A binder at this site on an acyl dehydratase from Eubacteriales faces two chemical tasks. The edge of a target strand offers backbone groups for hydrogen bonding, while the neighboring helices and loops present nonpolar patches mixed with charged side chains.

Target sequence: MKHLWDYQVNDSLPSREWWPTDLQLRQYAEASGDFNPIHLDEAFARKAGFDGIIAHGMLTMAQLGAMLTDWISEEGTLKSFEVRFKNMVRVGERIVFSGYIKDALSDAVKCDLIVTKANGEEVLTGSAEVSFKTKDSFRGNNINA

Starting minibinder, 76 residues: MEINSTDLRLALFIIEAKNELKSSGDIEVYSSDDDSFFPDYVRFELPYTDEEMEERLKKFIEKQGDKAEKLIELLR

The binder's second strand pairs with target Phe81, Val83 and Phe85. Its first helix lies across the target helix spanning Met61 to Ile72, and its second helix reaches target Tyr28. All structures and changes in binding here come from computation, not experiment. Each candidate is built from and compared with the reference, the best design so far.

## Candidate 1

Does P47Y/L74H confer improved recognition of the target?

Result: No, predicted recognition worsens greatly. In the reference, the binder's loop residue Pro47 grazes target Lys79, while Leu74, on the second helix, rests against target Gln24, Gln27 and Tyr28. The candidate cannot be placed reliably, so its contacts are unknown. Losing proline's rigidity or leucine's nonpolar surface could each be responsible.

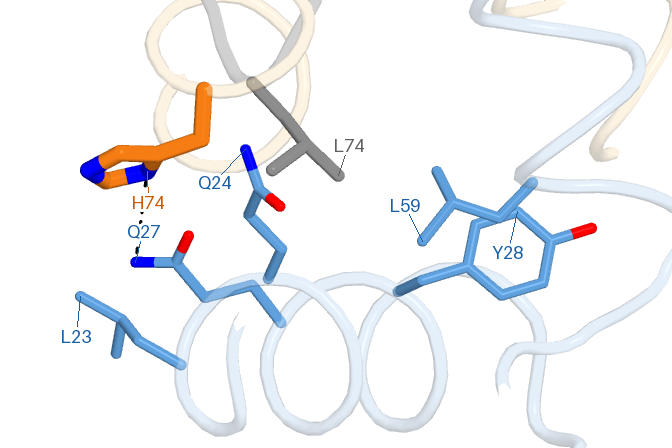
L74H near target Gln24, Gln27 and Tyr28, with the old side chain gray, the new one orange and target residues blue. Dashes in these pictures mark polar contacts in a single prediction; the text follows the consensus of the predictions, so the two can differ.

## Candidate 2

Would N4Y/K67I be a gain or a loss for binding to the target?

Result: A predicted loss. Binder Asn4, in a loop, hydrogen-bonds to target Glu74, which tyrosine only brushes. On the second helix, Ile67 sits more closely against target Ala31 than lysine does. Binder Thr6 also loses its bond to the target Ser73 backbone. The lost polar contacts may outweigh the added packing, though neither substitution is isolated.

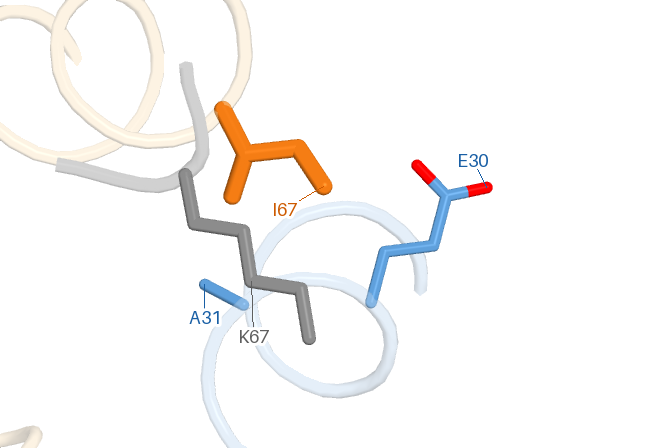
K67I beside target Glu30 and Ala31, with the old binder laid onto the new pose.

## Candidate 3

What is the call on A17V/P39L: keep, cut, or indifferent?

Result: Cut; modelled binding worsens. Val17 in the first helix and Leu39 in a loop both add packing against target Met58, and Leu39 retains proline's contact with target Phe85. However, binder Thr6, Arg9 and Leu10 lose contacts with target Ser73, Thr77 and Thr69, respectively. Extra bulk in one place may unsettle the helix further along.

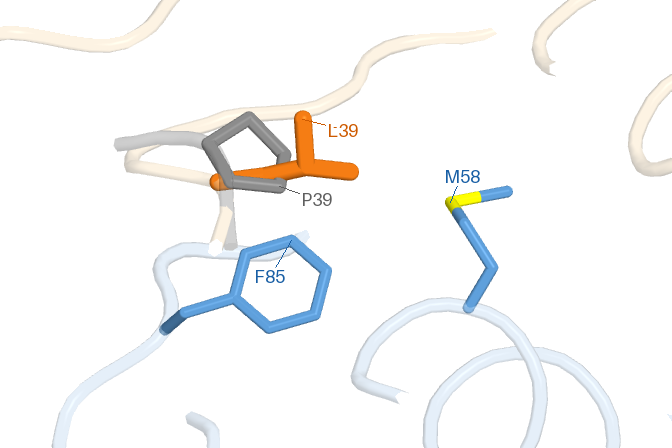
P39L with target Met58 and Phe85.

## Candidate 4

How does F44Q/E45M affect this binder compared with the reference?

Result: It probably underperforms the reference by a wide margin. On the binder's second strand, Phe44 nestles against target Leu78 and Phe81 and pairs with the latter's backbone, while Glu45 only skims target Lys79 and Ser80. No dependable pose emerges for the candidate. Replacing a packed ring with a polar amide is the likelier cause, but E45M may contribute.

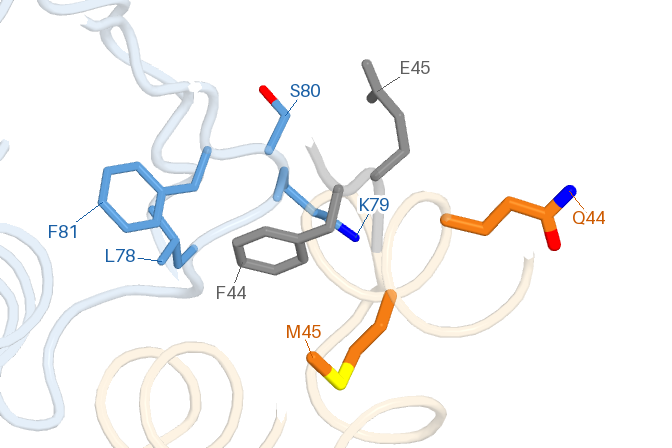
F44Q/E45M laid onto the earlier design's pose, beside target Leu78, Lys79, Ser80 and Phe81.

## Candidate 5

Does R9H improve recognition of the target?

Result: No, recognition is predicted to worsen. Arg9, on the first helix, lies against target Thr77, whereas histidine finds no lasting partner. Contacts also rearrange along the binder's second strand and second helix. Arginine can pack through its long, flexible chain, and histidine may lack that reach.

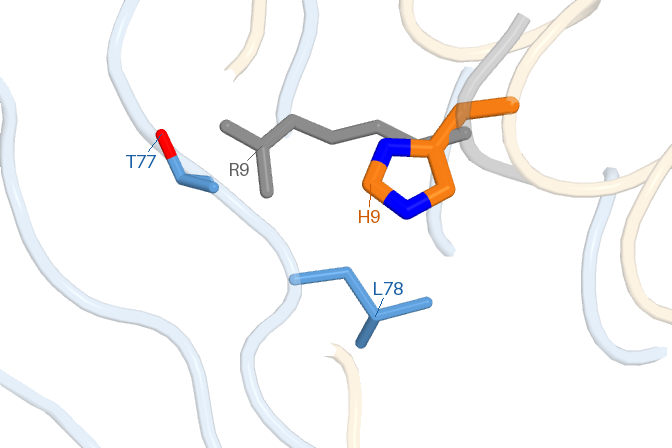
R9H with target Thr77 and Leu78.

## Candidate 6

Would E45S be a gain or a loss for binding?

Result: A loss, as computed. Glu45 on the second strand lightly touches target Lys79 and Ser80, and serine keeps only the slight contact with Lys79. Removing a negative charge near that lysine might matter, but the contacts do not clearly explain the outcome.

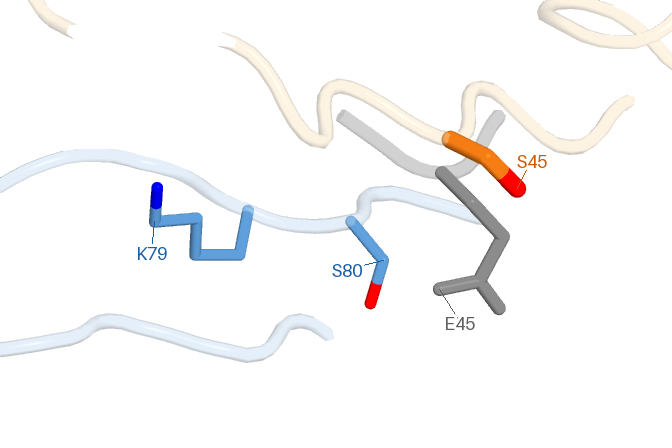
E45S with target Lys79 and Ser80.

## Candidate 7

Keep, cut, or indifferent: which fits V42G?

Result: Cut; binding is expected to worsen. Glycine preserves the second strand's backbone bond to target Val83 but gives up valine's packing against target Met61 and Phe85. Binder Val29 gains contact with target Met58, while binder Arg9 leaves target Thr77. In this background, the rearrangement apparently fails to repay the missing side chain.

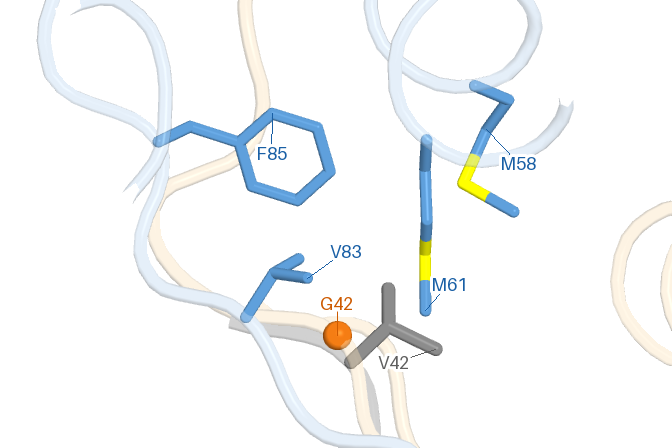
V42G among target Met58, Met61, Val83 and Phe85.

## Candidate 8

How does Y41D/V42G compare with the reference?

Result: It probably falls far below the reference. Binder Tyr41 normally leans on target Arg84, but this candidate has no trustworthy pose to inspect. Since V42G alone costs less, Y41D appears to add damage. Aspartate lacks the ring, and like glycine it is a poor strand former.

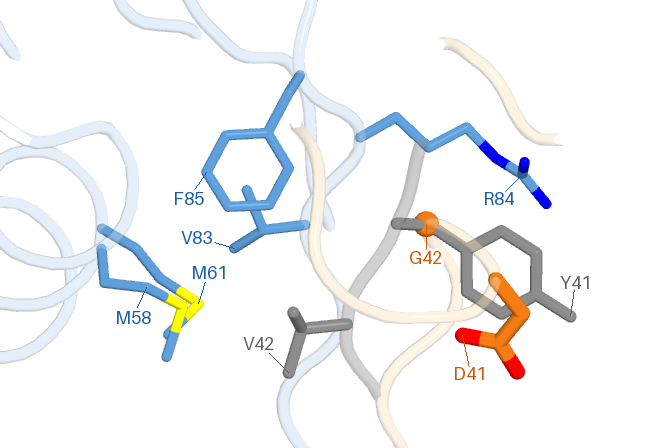
Y41D/V42G laid onto the earlier design's pose, near target Met61, Val83, Arg84 and Phe85.

## Candidate 9

Does T6N confer improved recognition of the target?

Result: Yes, predicted recognition improves. Thr6, on the first helix, touches target Thr69 and Ile72 and hydrogen-bonds to the Ser73 backbone. Asparagine gives up Ile72, keeps the rest, and adds bonds to the backbone of target Gly76 and Leu78. Its amide both donates and accepts hydrogen bonds, which likely suits this stretch of accessible backbone. T6N joins the reference.

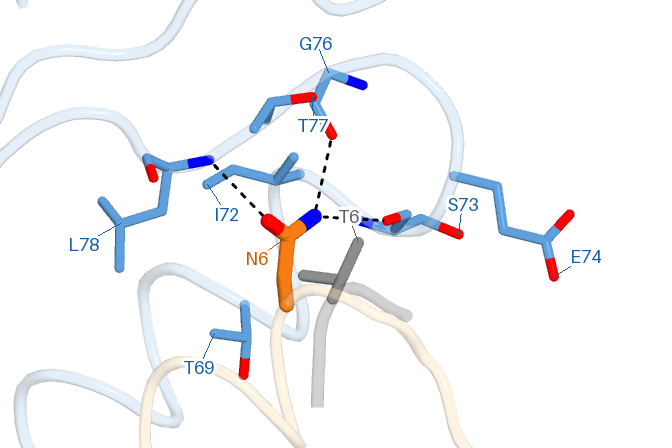
T6N with target Thr69, Ile72, Ser73, Gly76 and Leu78.

## Candidate 10

Would L71I be a gain or a loss for binding?

Result: A modelled loss. On the second helix, isoleucine keeps leucine's contact with target Tyr28 and adds target Ala31, so the contacts do not account for the decline. Isoleucine branches closer to the backbone, which may suit this helical position less well.

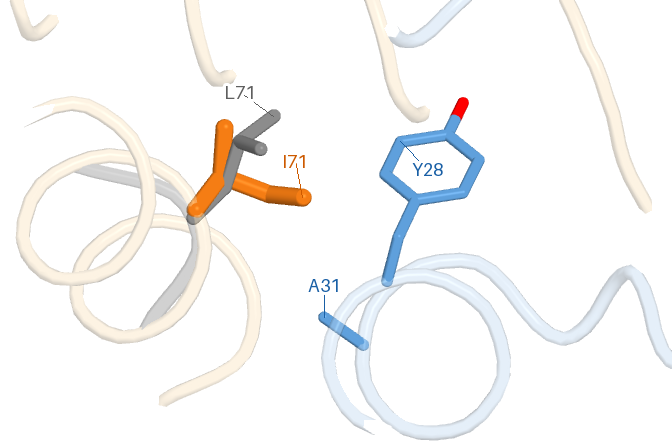
L71I with target Tyr28 and Ala31.

## Candidate 11

What is the call on D50E: keep, cut, or indifferent?

Result: Cut; predicted binding worsens. In the current reference, Asp50 on the second helix forms a salt bridge with target Lys133. Glutamate carries the same charge but makes no consistent target contact. Its extra methylene may misplace the carboxylate or disturb the local helix geometry.

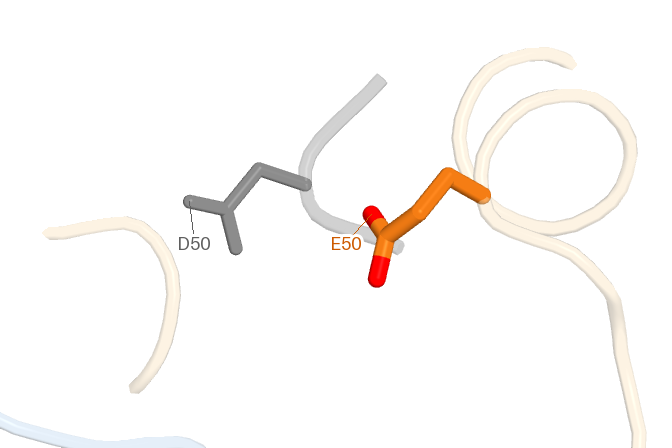
D50E, with the old binder laid onto the new pose and no target residue near enough to draw.

## Candidate 12

How does Y48S affect the binder relative to the reference?

Result: It probably matches the reference. Loop residue Tyr48 hardly reaches target Lys79, whereas serine hydrogen-bonds to it. Meanwhile, the salt bridge from binder Asp50 to target Lys133 disappears, so one polar contact may offset the other. Y48S is not carried forward.

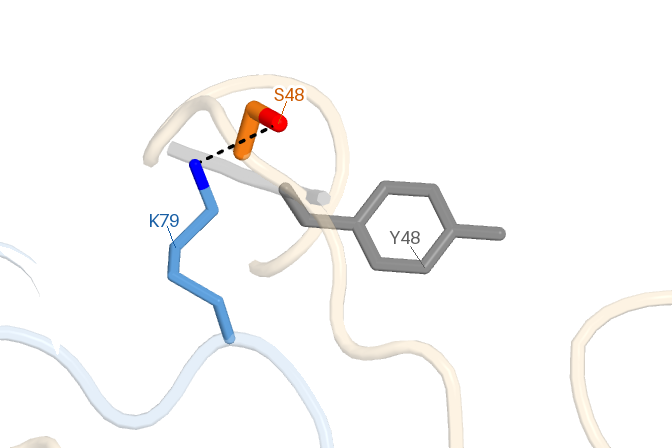
Y48S with target Lys79.

## Candidate 13

Does E20Q/V42G improve recognition of the target?

Result: Yes, recognition is predicted to improve, and both substitutions enter the reference. Binder loop position 20 has no stable target contact as either residue. Gly42 keeps the backbone bond to target Val83 but sheds packing against target Met58, Met61 and Phe85. Binder Val29, Phe37 and Phe44 gain contacts with target Met58, Ile54 and Ser80, respectively, while binder Arg43 loses its salt bridge to target Glu82.

V42G alone is unfavorable in candidate 7, where the Val29 contact also appears. Its effect may depend on Asn6 or Gln20, or E20Q may outweigh its cost. The contacts do not settle which.

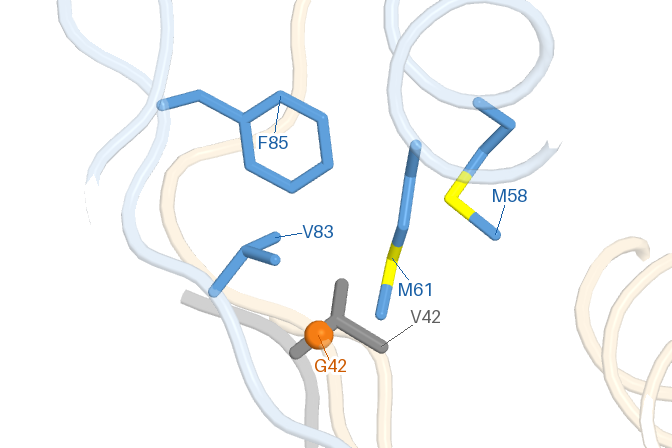
V42G with target Met58, Met61, Val83 and Phe85.

## Candidate 14

Would R9L be a gain or a loss for binding?

Result: A large predicted loss. Arginine's packing against target Thr77 gives way to glancing contact with Thr77 and Leu78. Binder Pro47 also loses a backbone hydrogen bond to target Lys79, and binder Asp50 its salt bridge. Taken with R9H, this suggests that arginine's length or charge matters here.

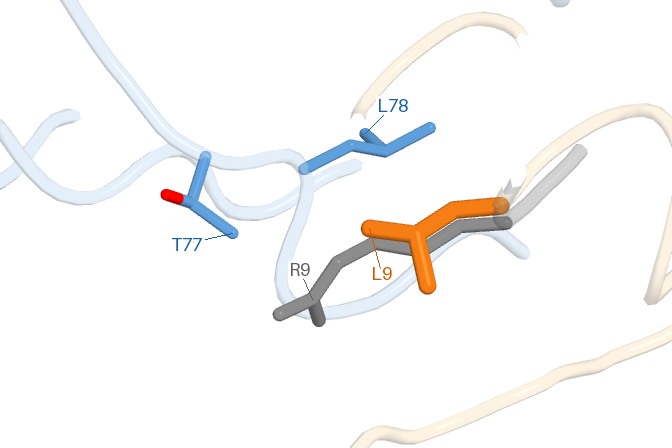
R9L with target Thr77 and Leu78.

## Candidate 15

Keep, cut, or indifferent: which fits Y41L?

Result: Cut; computed binding worsens sharply. In this reference, Tyr41 on the second strand lies against target Glu82 and Arg84 and hydrogen-bonds to Glu82. Leucine merely brushes target Phe85, and the binder shifts position. As with Y41D, the likely problem is losing a flat ring tipped with a hydroxyl.

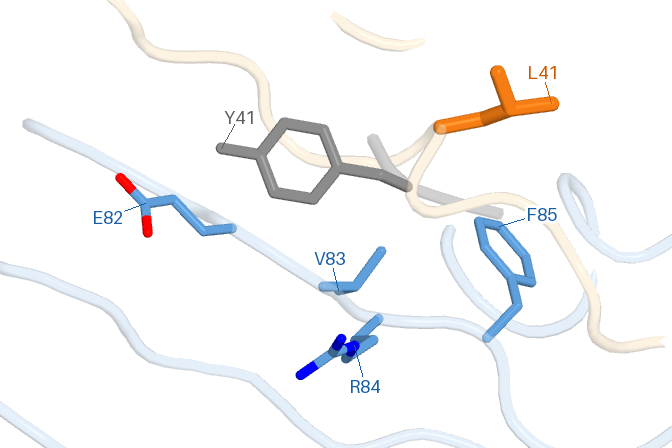
Y41L with target Glu82, Val83, Arg84 and Phe85.

## Candidate 16

How does L71W compare with the reference?

Result: It probably performs much worse. Leu71 on the second helix fits against target Tyr28, and with tryptophan the binder's placement becomes uncertain. The indole may be too bulky. Together with L71I, this points to a preference for leucine's shape beyond its hydrophobicity.

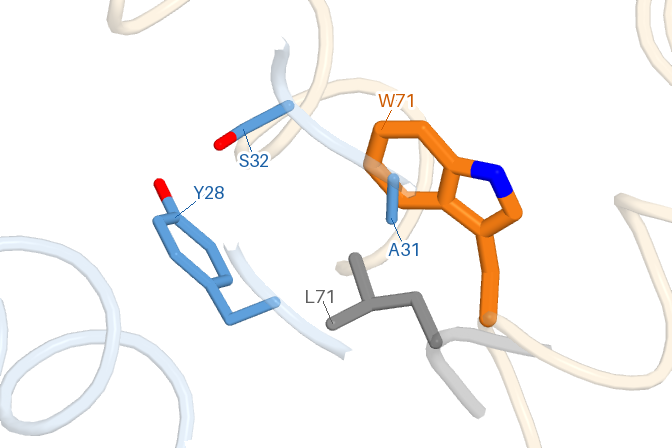
L71W with target Tyr28, Ala31 and Ser32.

## The resulting design

The best design overall is candidate 13, carrying T6N/E20Q/V42G. It is predicted to bind far better than the starting design, and its interface is modelled with confidence.

Final sequence: MEINSNDLRLALFIIEAKNQLKSSGDIEVYSSDDDSFFPDYGRFELPYTDEEMEERLKKFIEKQGDKAEKLIELLR

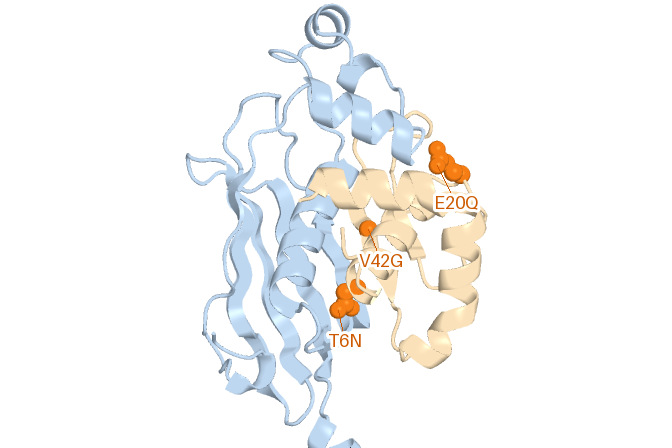
The whole final complex, with the target pale blue, the binder pale orange and the side chains that differ from the start as orange spheres.

## What this target wants

The predictions favor a binder strand that pairs with the backbone of target Phe81, Val83 and Phe85. Along it, they favor tyrosine at 41 against target Glu82 and Arg84, glutamate over serine at 45, and probably phenylalanine at 44, which is changed only as part of a pair. Gly42 is supported only in company with Asn6 and Gln20.

On the helices, the preferred binder residues are Asn6, whose amide meets target backbone, the long Arg9 beside target Thr77, the short acidic Asp50 near target Lys133, and Leu71 against target Tyr28. Binder Leu10, Phe13, Ile14, Phe37, Phe38, Leu74 and Leu75 supply further nonpolar packing in the model, though none is tested alone.

The predictions disfavor shortening Arg9, removing the Tyr41 ring, lengthening Asp50, and reshaping or enlarging Leu71. They also caution against judging a substitution by the packing it adds, since a local gain can come with losses elsewhere on the interface.